Side-chain edits in a nanobody designed against a Lentzea anti-sigma factor

The target was an anti-sigma regulatory factor (Ser/Thr protein kinase) from Lentzea.

Target sequence: MQNVAGIRRLARLALSGVPDDDLEDILLVVTELVSNAFDHGRSPRWMRLYLTLAPFAVRCEVDDTAPELPVLGKSRLGGFRGRGMVLVDQLATSWGAARGDGYKTVWAQFNREGSR

Starting nanobody, numbered sequentially along the chain: QVQLVESGGGLVQAGGSLRLSCAASGFTFPVWRMEWYRQAPGKEREGVALIFADGHGTRYADSVKGRFTISRDNAKNTVYLQMNSLKPEDTAVYYCNVEVPLTAYVSVFYWGQGTQVTVSA

Modelled complex:
């Protein structure tokens, strides 16, 4: 995984069918998930995007190999990045984290009724 | 923009046949593989059949092997699922899925809306 700006650009291209307003919110969340994986995770890192257009749904999953799960809260414990998962919690329909064998996945889901 | 449109579902009696289609368009990145999944009420979505983009090889779930055949028409960019000897347990919503690897570490999975298949006794 190269860098946050590059991943945001790839996600924009892959999700080009999503309406602009929804797309910007999704890209903000993707950026936050990826930034958290760089800031608090370990390589290797993986991202999976899932797109359904009707009914509209997007899911983003980001894997890394660090054992710590994310917590909801702004700069909980006064962390350098003051955002934590607050933006994700505000913009996504739902989000969560799961631990696997030697890795963790942090995910966010966006649902919308209807299609374009 | 990317579109996946499934069709061909319906109500059929046990022992009958249906042919599902998934028409794919609007991809700007190479498609790696196309798949059919299904989800029965109260169950998790399961893979049914896949076909690789280069026409090499197919794979089938054990429960459908010998009864279902996946094929691809590259000229129409369409994937088919021929379902023969249908059983009530094949009742599900059938989804087309396309995986597009953007990099070694980033993949996108596109899903269709699904088409209902109902097999009556």

All structures and outcomes here were computed, and none was confirmed by experiment.

Trial 1 made four edits to the starting nanobody, the first baseline: F29->M in CDR1, and Y105->F, V108->Y and F109->Y in CDR3. F29 had no steady contact. Y105 lay against target M1 and W46, V108 against target A14 and L49, and F109 against target R48 and Y50. The set appeared to compromise predicted binding severely. No reliable complex emerged, leaving the responsible edit unknown.

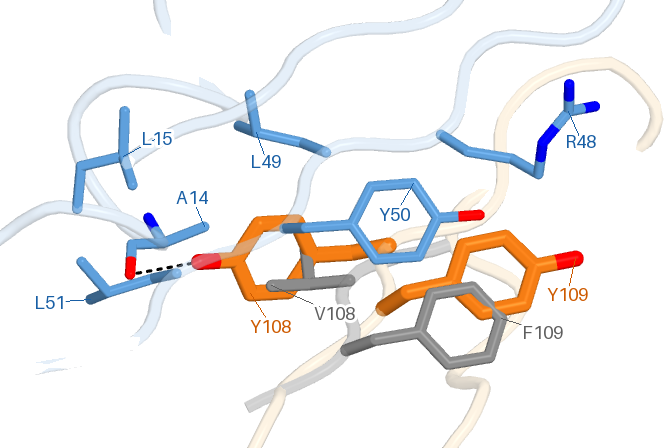
F109->Y and V108->Y near target A14, R48, L49 and Y50, with old side chains gray, new ones orange and target residues blue. In every panel, a dashed line is a polar contact in that particular model; the text follows the consensus of the predictions, so the two can differ.

Trial 2 paired F29->Y with L102->G in CDR3, where the leucine grazed target L10 and A14. The pair pushed predicted binding sharply downward. The binder could not be placed with confidence. Glycine may have loosened the loop, but its effect was inseparable from the tyrosine's.

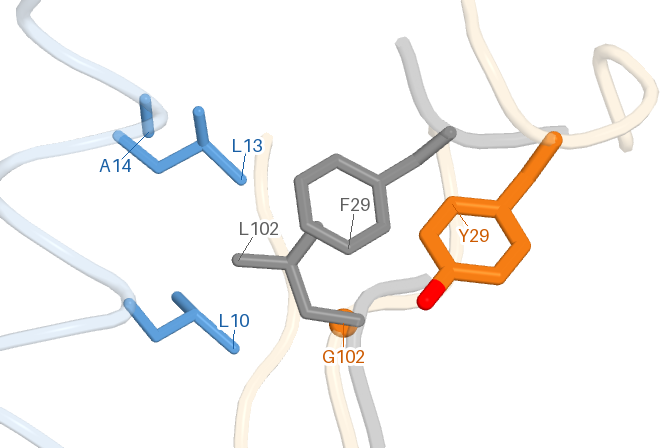
L102->G and F29->Y near target L10, L13 and A14.

Trial 3 tested Y105->P alone. Besides touching target M1 and W46, Y105 formed a backbone hydrogen bond with target M47. Relative to the baseline, the modelled interaction became far weaker. No dependable pose remained. Proline lacks an amide hydrogen and restricts the backbone, so it probably disrupted pairing with the target strand.

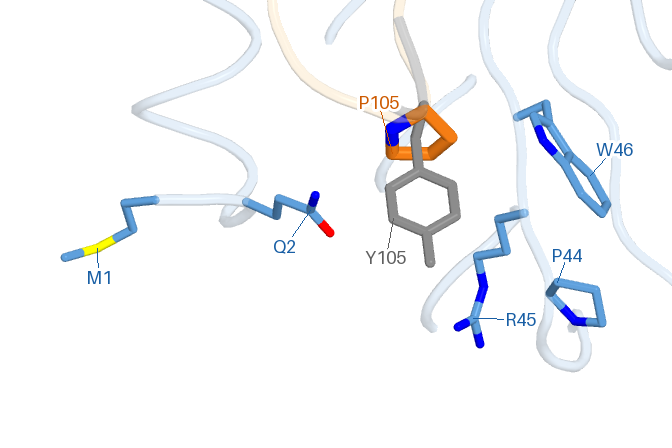
Y105->P beside target M1, R45 and W46.

Trial 4 made F29->L, at a position without a steady partner. Predicted binding stayed about level, and the baseline was kept. L29 also found no lasting contact, although binder Q1 now touched target L53. The aromatic ring seemed dispensable in this design.

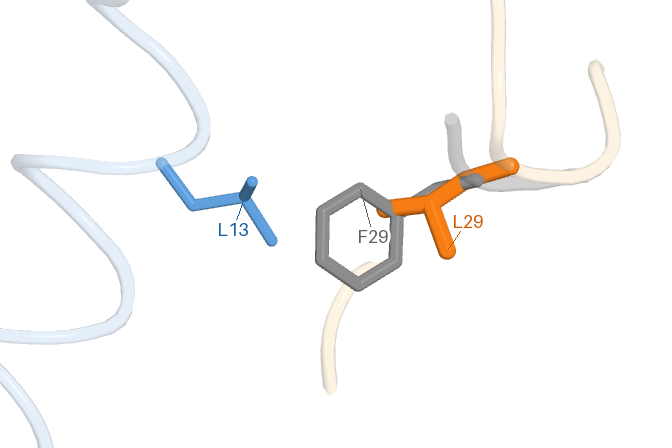
F29->L near target L13.

Trial 5 combined A104->V, Y105->I, S107->Y and F109->Q in CDR3. A104 brushed target W46, beside the contacts of Y105. S107 made backbone hydrogen bonds with target M47 and L49, and F109 with target L49 and L51. Following these edits, the target was predicted to be bound far worse. No trustworthy structure resulted. Backbone bonds do not require particular side chains, but altered packing around them may have unsettled the pairing.

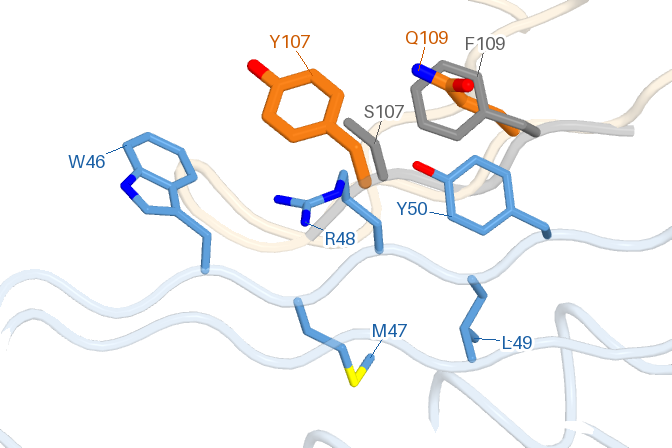
F109->Q and S107->Y along target W46 to Y50.

Trial 6 made F109->L and Y110->Q in CDR3. F109 covered target R48 and Y50, while Y110 rested on target L51 and hydrogen-bonded to the backbone of target A14. In silico, the pair lowered affinity greatly. The binder's placement became uncertain, plausibly because smaller side chains could not replace the broad surfaces of the rings.

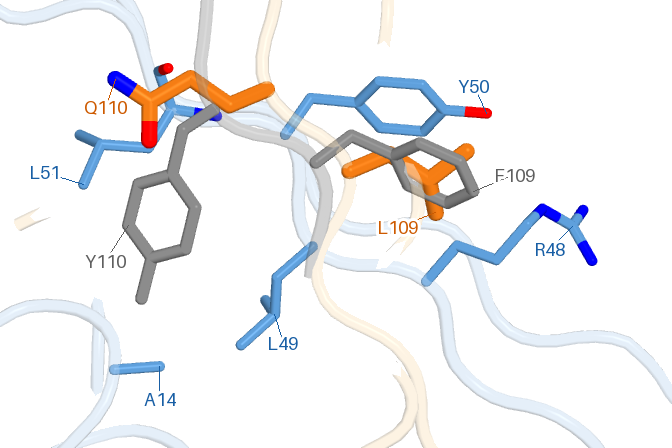
F109->L and Y110->Q near target A14, R48, Y50 and L51.

Trial 7 introduced L102->E and Y105->K, replacing residues near target L10 and A14 and against target M1 and W46, respectively. The edits appeared to damage predicted binding badly. No convincing pose was found. Glutamate would be poorly suited to that nonpolar helix face, though lysine could also have contributed.

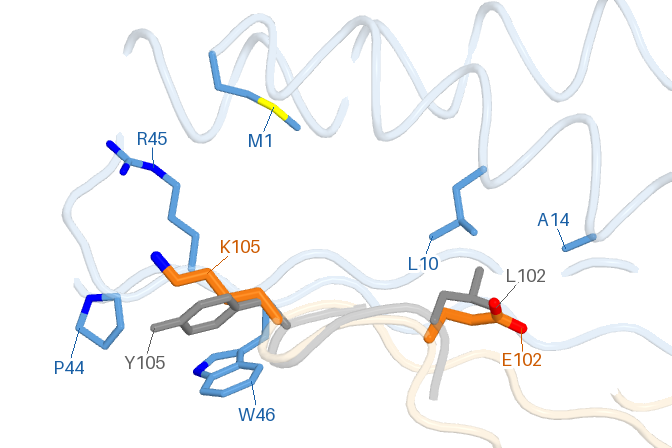
Y105->K and L102->E near target M1, L10, A14 and W46.

Trial 8 tested Y105->R, again replacing the ring that touched target M1 and W46. The edit pushed predicted binding upward and entered the baseline. R105 kept the packing on target W46 and the backbone bond to target M47, but no longer touched target M1. Binder Q113 also lost its hydrogen bond to target A54. Arginine's flat, charged end can lie favorably against tryptophan, although the contacts alone did not explain the gain.

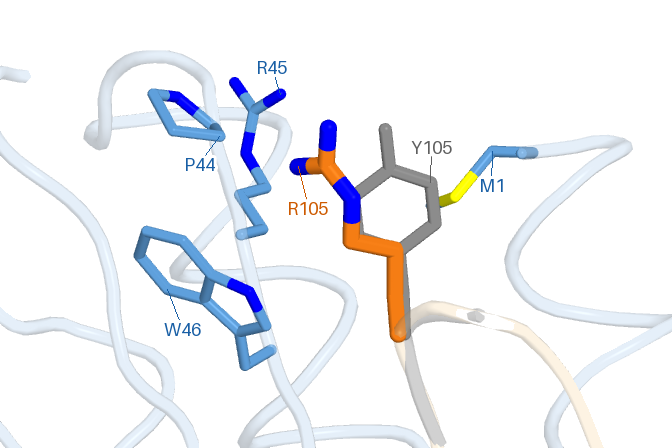
Y105->R beside target M1, R45 and W46.

Trial 9 made V108->I and Y110->I. V108 sat against target A14 and L49, and Y110 bridged target A14 and L51. Compared with the new baseline, the predicted interaction was weaker. I108 kept the valine's partners, but I110 lost the hydrogen bond and only skimmed target L51. Removing the tyrosine's reach and hydroxyl was a likely cost, though crowding at 108 remained possible.

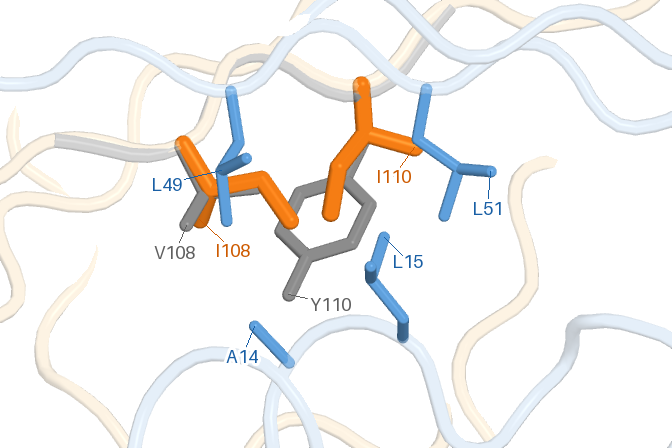
V108->I and Y110->I near target A14, L15, L49 and L51.

Trial 10 paired L102->I with V106->E in CDR3. L102 now rested on target L10, and V106 on target M47. Predicted binding fell far below the baseline. I102 still met target L10, E106 lay against target M1 and M47, and binder F29 reached target A14. Despite the added contacts, a carboxylate among methionines probably gave up water without compensation. The reshaped side chain at 102 may have shared the blame.

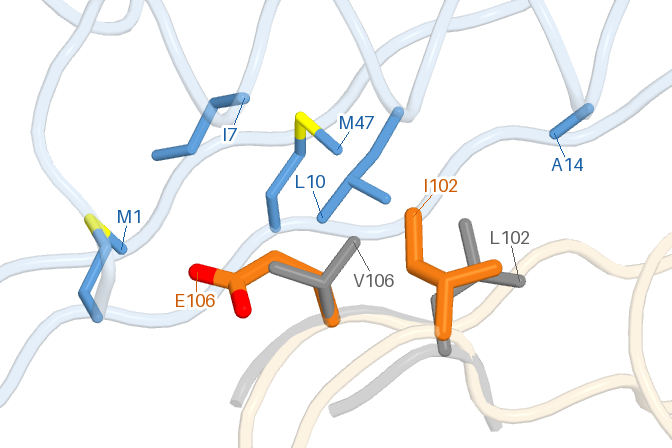
V106->E and L102->I near target M1, I7, L10 and M47.

Trial 11 combined F29->L, R105->K, F109->H and Y110->L. In this baseline F29 lightly touched target L10 and L13, R105 lay on target W46, and F109 and Y110 held their earlier contacts. After these edits, the target was expected to be bound much less well. The complex could not be modelled reliably. Again both aromatic residues at 109 and 110 had been replaced, a plausible but unisolated cause.

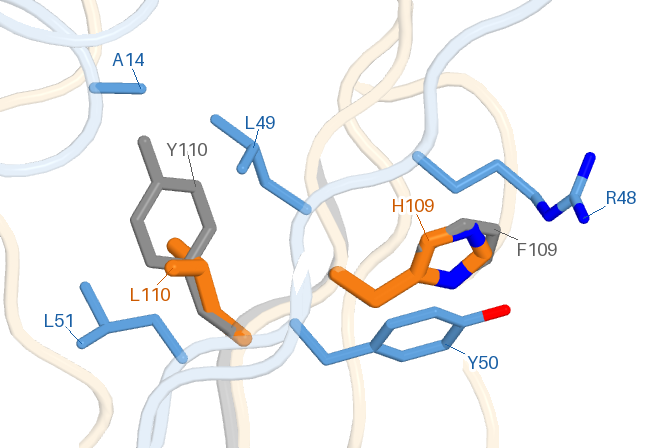
F109->H and Y110->L near target A14, R48, Y50 and L51.

Trial 12 made F52->Y in CDR2, which lacked steady target contact, and V106->I, which faced target M47. In silico, affinity was essentially unaltered, and neither edit was kept. Y52 still had no stable partner, while I106 reached target I7 as well as M47. The larger hydrophobic side chain evidently fitted, without a net benefit for the pair.

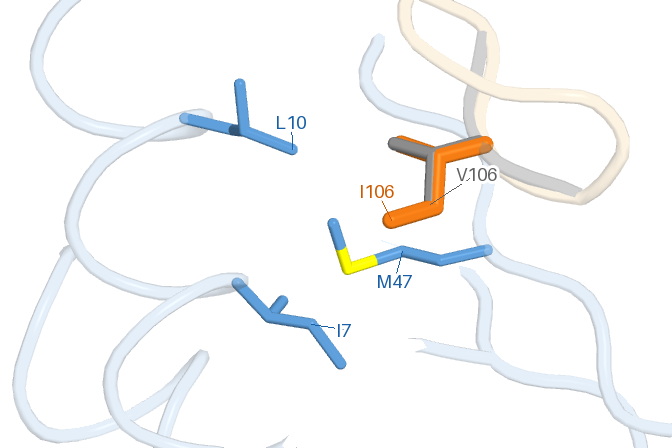
V106->I near target I7, L10 and M47.

Trial 13 made R105->V, against target W46, and V108->M, against target A14 and L49. The pair appeared to reduce predicted binding. V105 preserved the arginine's contacts, and M108 added target L15 and L51. More contacts thus did not mean a better design. Methionine may have crowded the site, or valine may have covered the tryptophan less well.

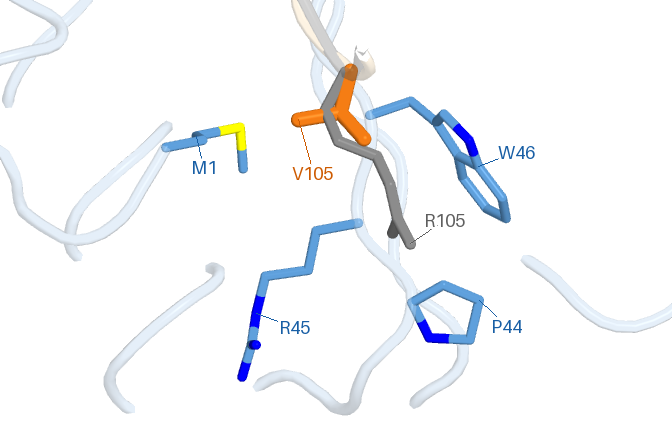
R105->V beside target M1, R45 and W46.

Trial 14 tested L102->V alone, at the contact with target L10. The edit moved predicted binding downward. V102 still touched target L10, so the contacts showed no obvious cause. Leucine's length and branching farther from the backbone may have suited the helix better, consistent with the earlier losses involving glycine, glutamate and isoleucine.

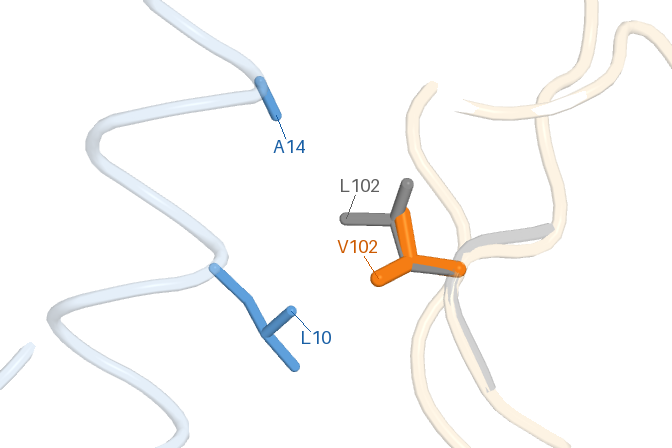
L102->V near target L10 and A14.

Trial 15 made P101->K and V108->A in CDR3. P101 had no steady contact, and V108 lay against target A14 and L49. Relative to the baseline, the predicted interaction was stronger, and both edits were carried forward. K101 had no steady partner either, and A108 only grazed the valine's former neighbors. Less bulk may have let the strands settle together, or removing proline may have relaxed the loop. The trial could not distinguish these explanations.

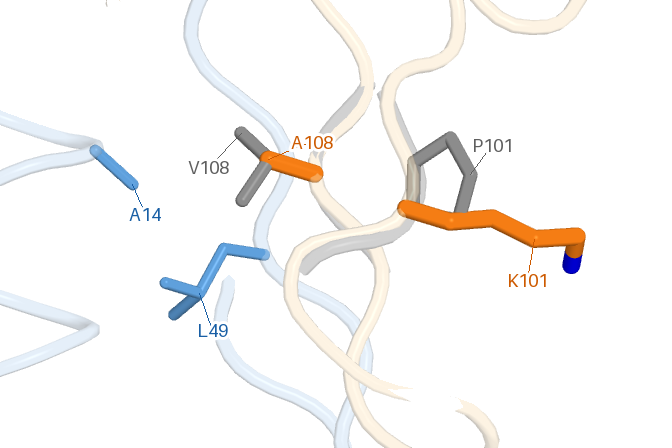
V108->A and P101->K, shown with target A14 and L49.

Trial 16 combined T28->L in CDR1, V48->A in the framework, A53->V in CDR2 and V106->I in CDR3. Of the old residues, only V106 had a steady partner, target M47. Predicted binding rose above the baseline, and all four edits were kept. L28 met target L13, and I106 added target I7, while binder A48 and V53 made no steady contact. Binder F29 and L102 both gained target A14, and Q113 left target A54. Wider hydrophobic coverage of the helix was a likely reason, but no single edit could be credited.

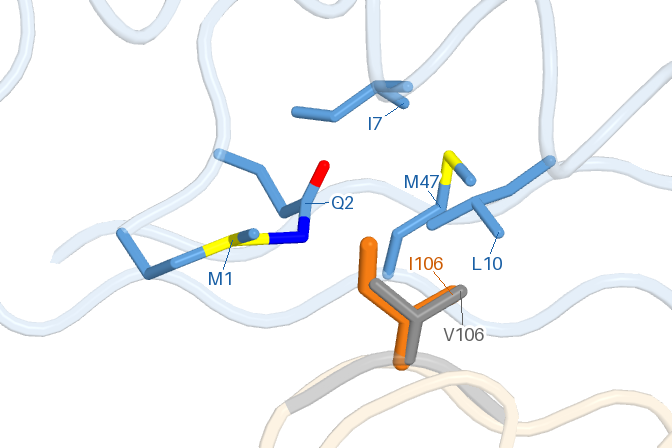
V106->I near target M1, I7, L10 and M47.

This design was the best overall, with a confidently modelled interface and far better predicted binding than the start. It carried T28->L, V48->A, A53->V, P101->K, Y105->R, V106->I and V108->A.

Final nanobody: QVQLVESGGGLVQAGGSLRLSCAASGFLFPVWRMEWYRQAPGKEREGAALIFVDGHGTRYADSVKGRFTISRDNAKNTVYLQMNSLKPEDTAVYYCNVEVKLTARISAFYWGQGTQVTVSA

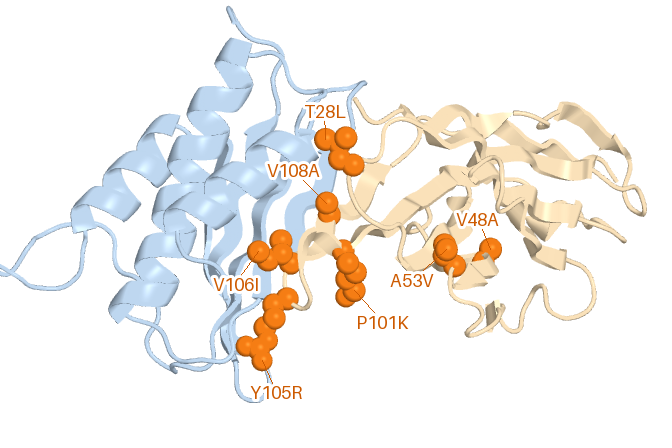
The final complex, with the target pale blue, the binder pale orange and side chains differing from the start as orange spheres.

The predictions favored a binder that paired with one target strand while covering the nearby helix. Binder residues 105, 107, 109 and 111 supplied backbone hydrogen bonds to target M47, L49 and L51. Along that strand, arginine was preferred at 105, against target W46. Phenylalanine at 109 covered target R48 and Y50, and tyrosine at 110 linked target L51 to the A14 backbone. Every design replacing either ring fared worse, though always alongside other edits.

On the helix, the predictions favored hydrophobic side chains: L28, F29 and L102 against target L10, L13 and A14, and valine or isoleucine at 106 against target M47, with isoleucine also reaching I7. They argued most directly against proline at 105 and valine at 102. More tentatively, they disfavored acidic residues at 102 or 106 and anything larger than valine at 108.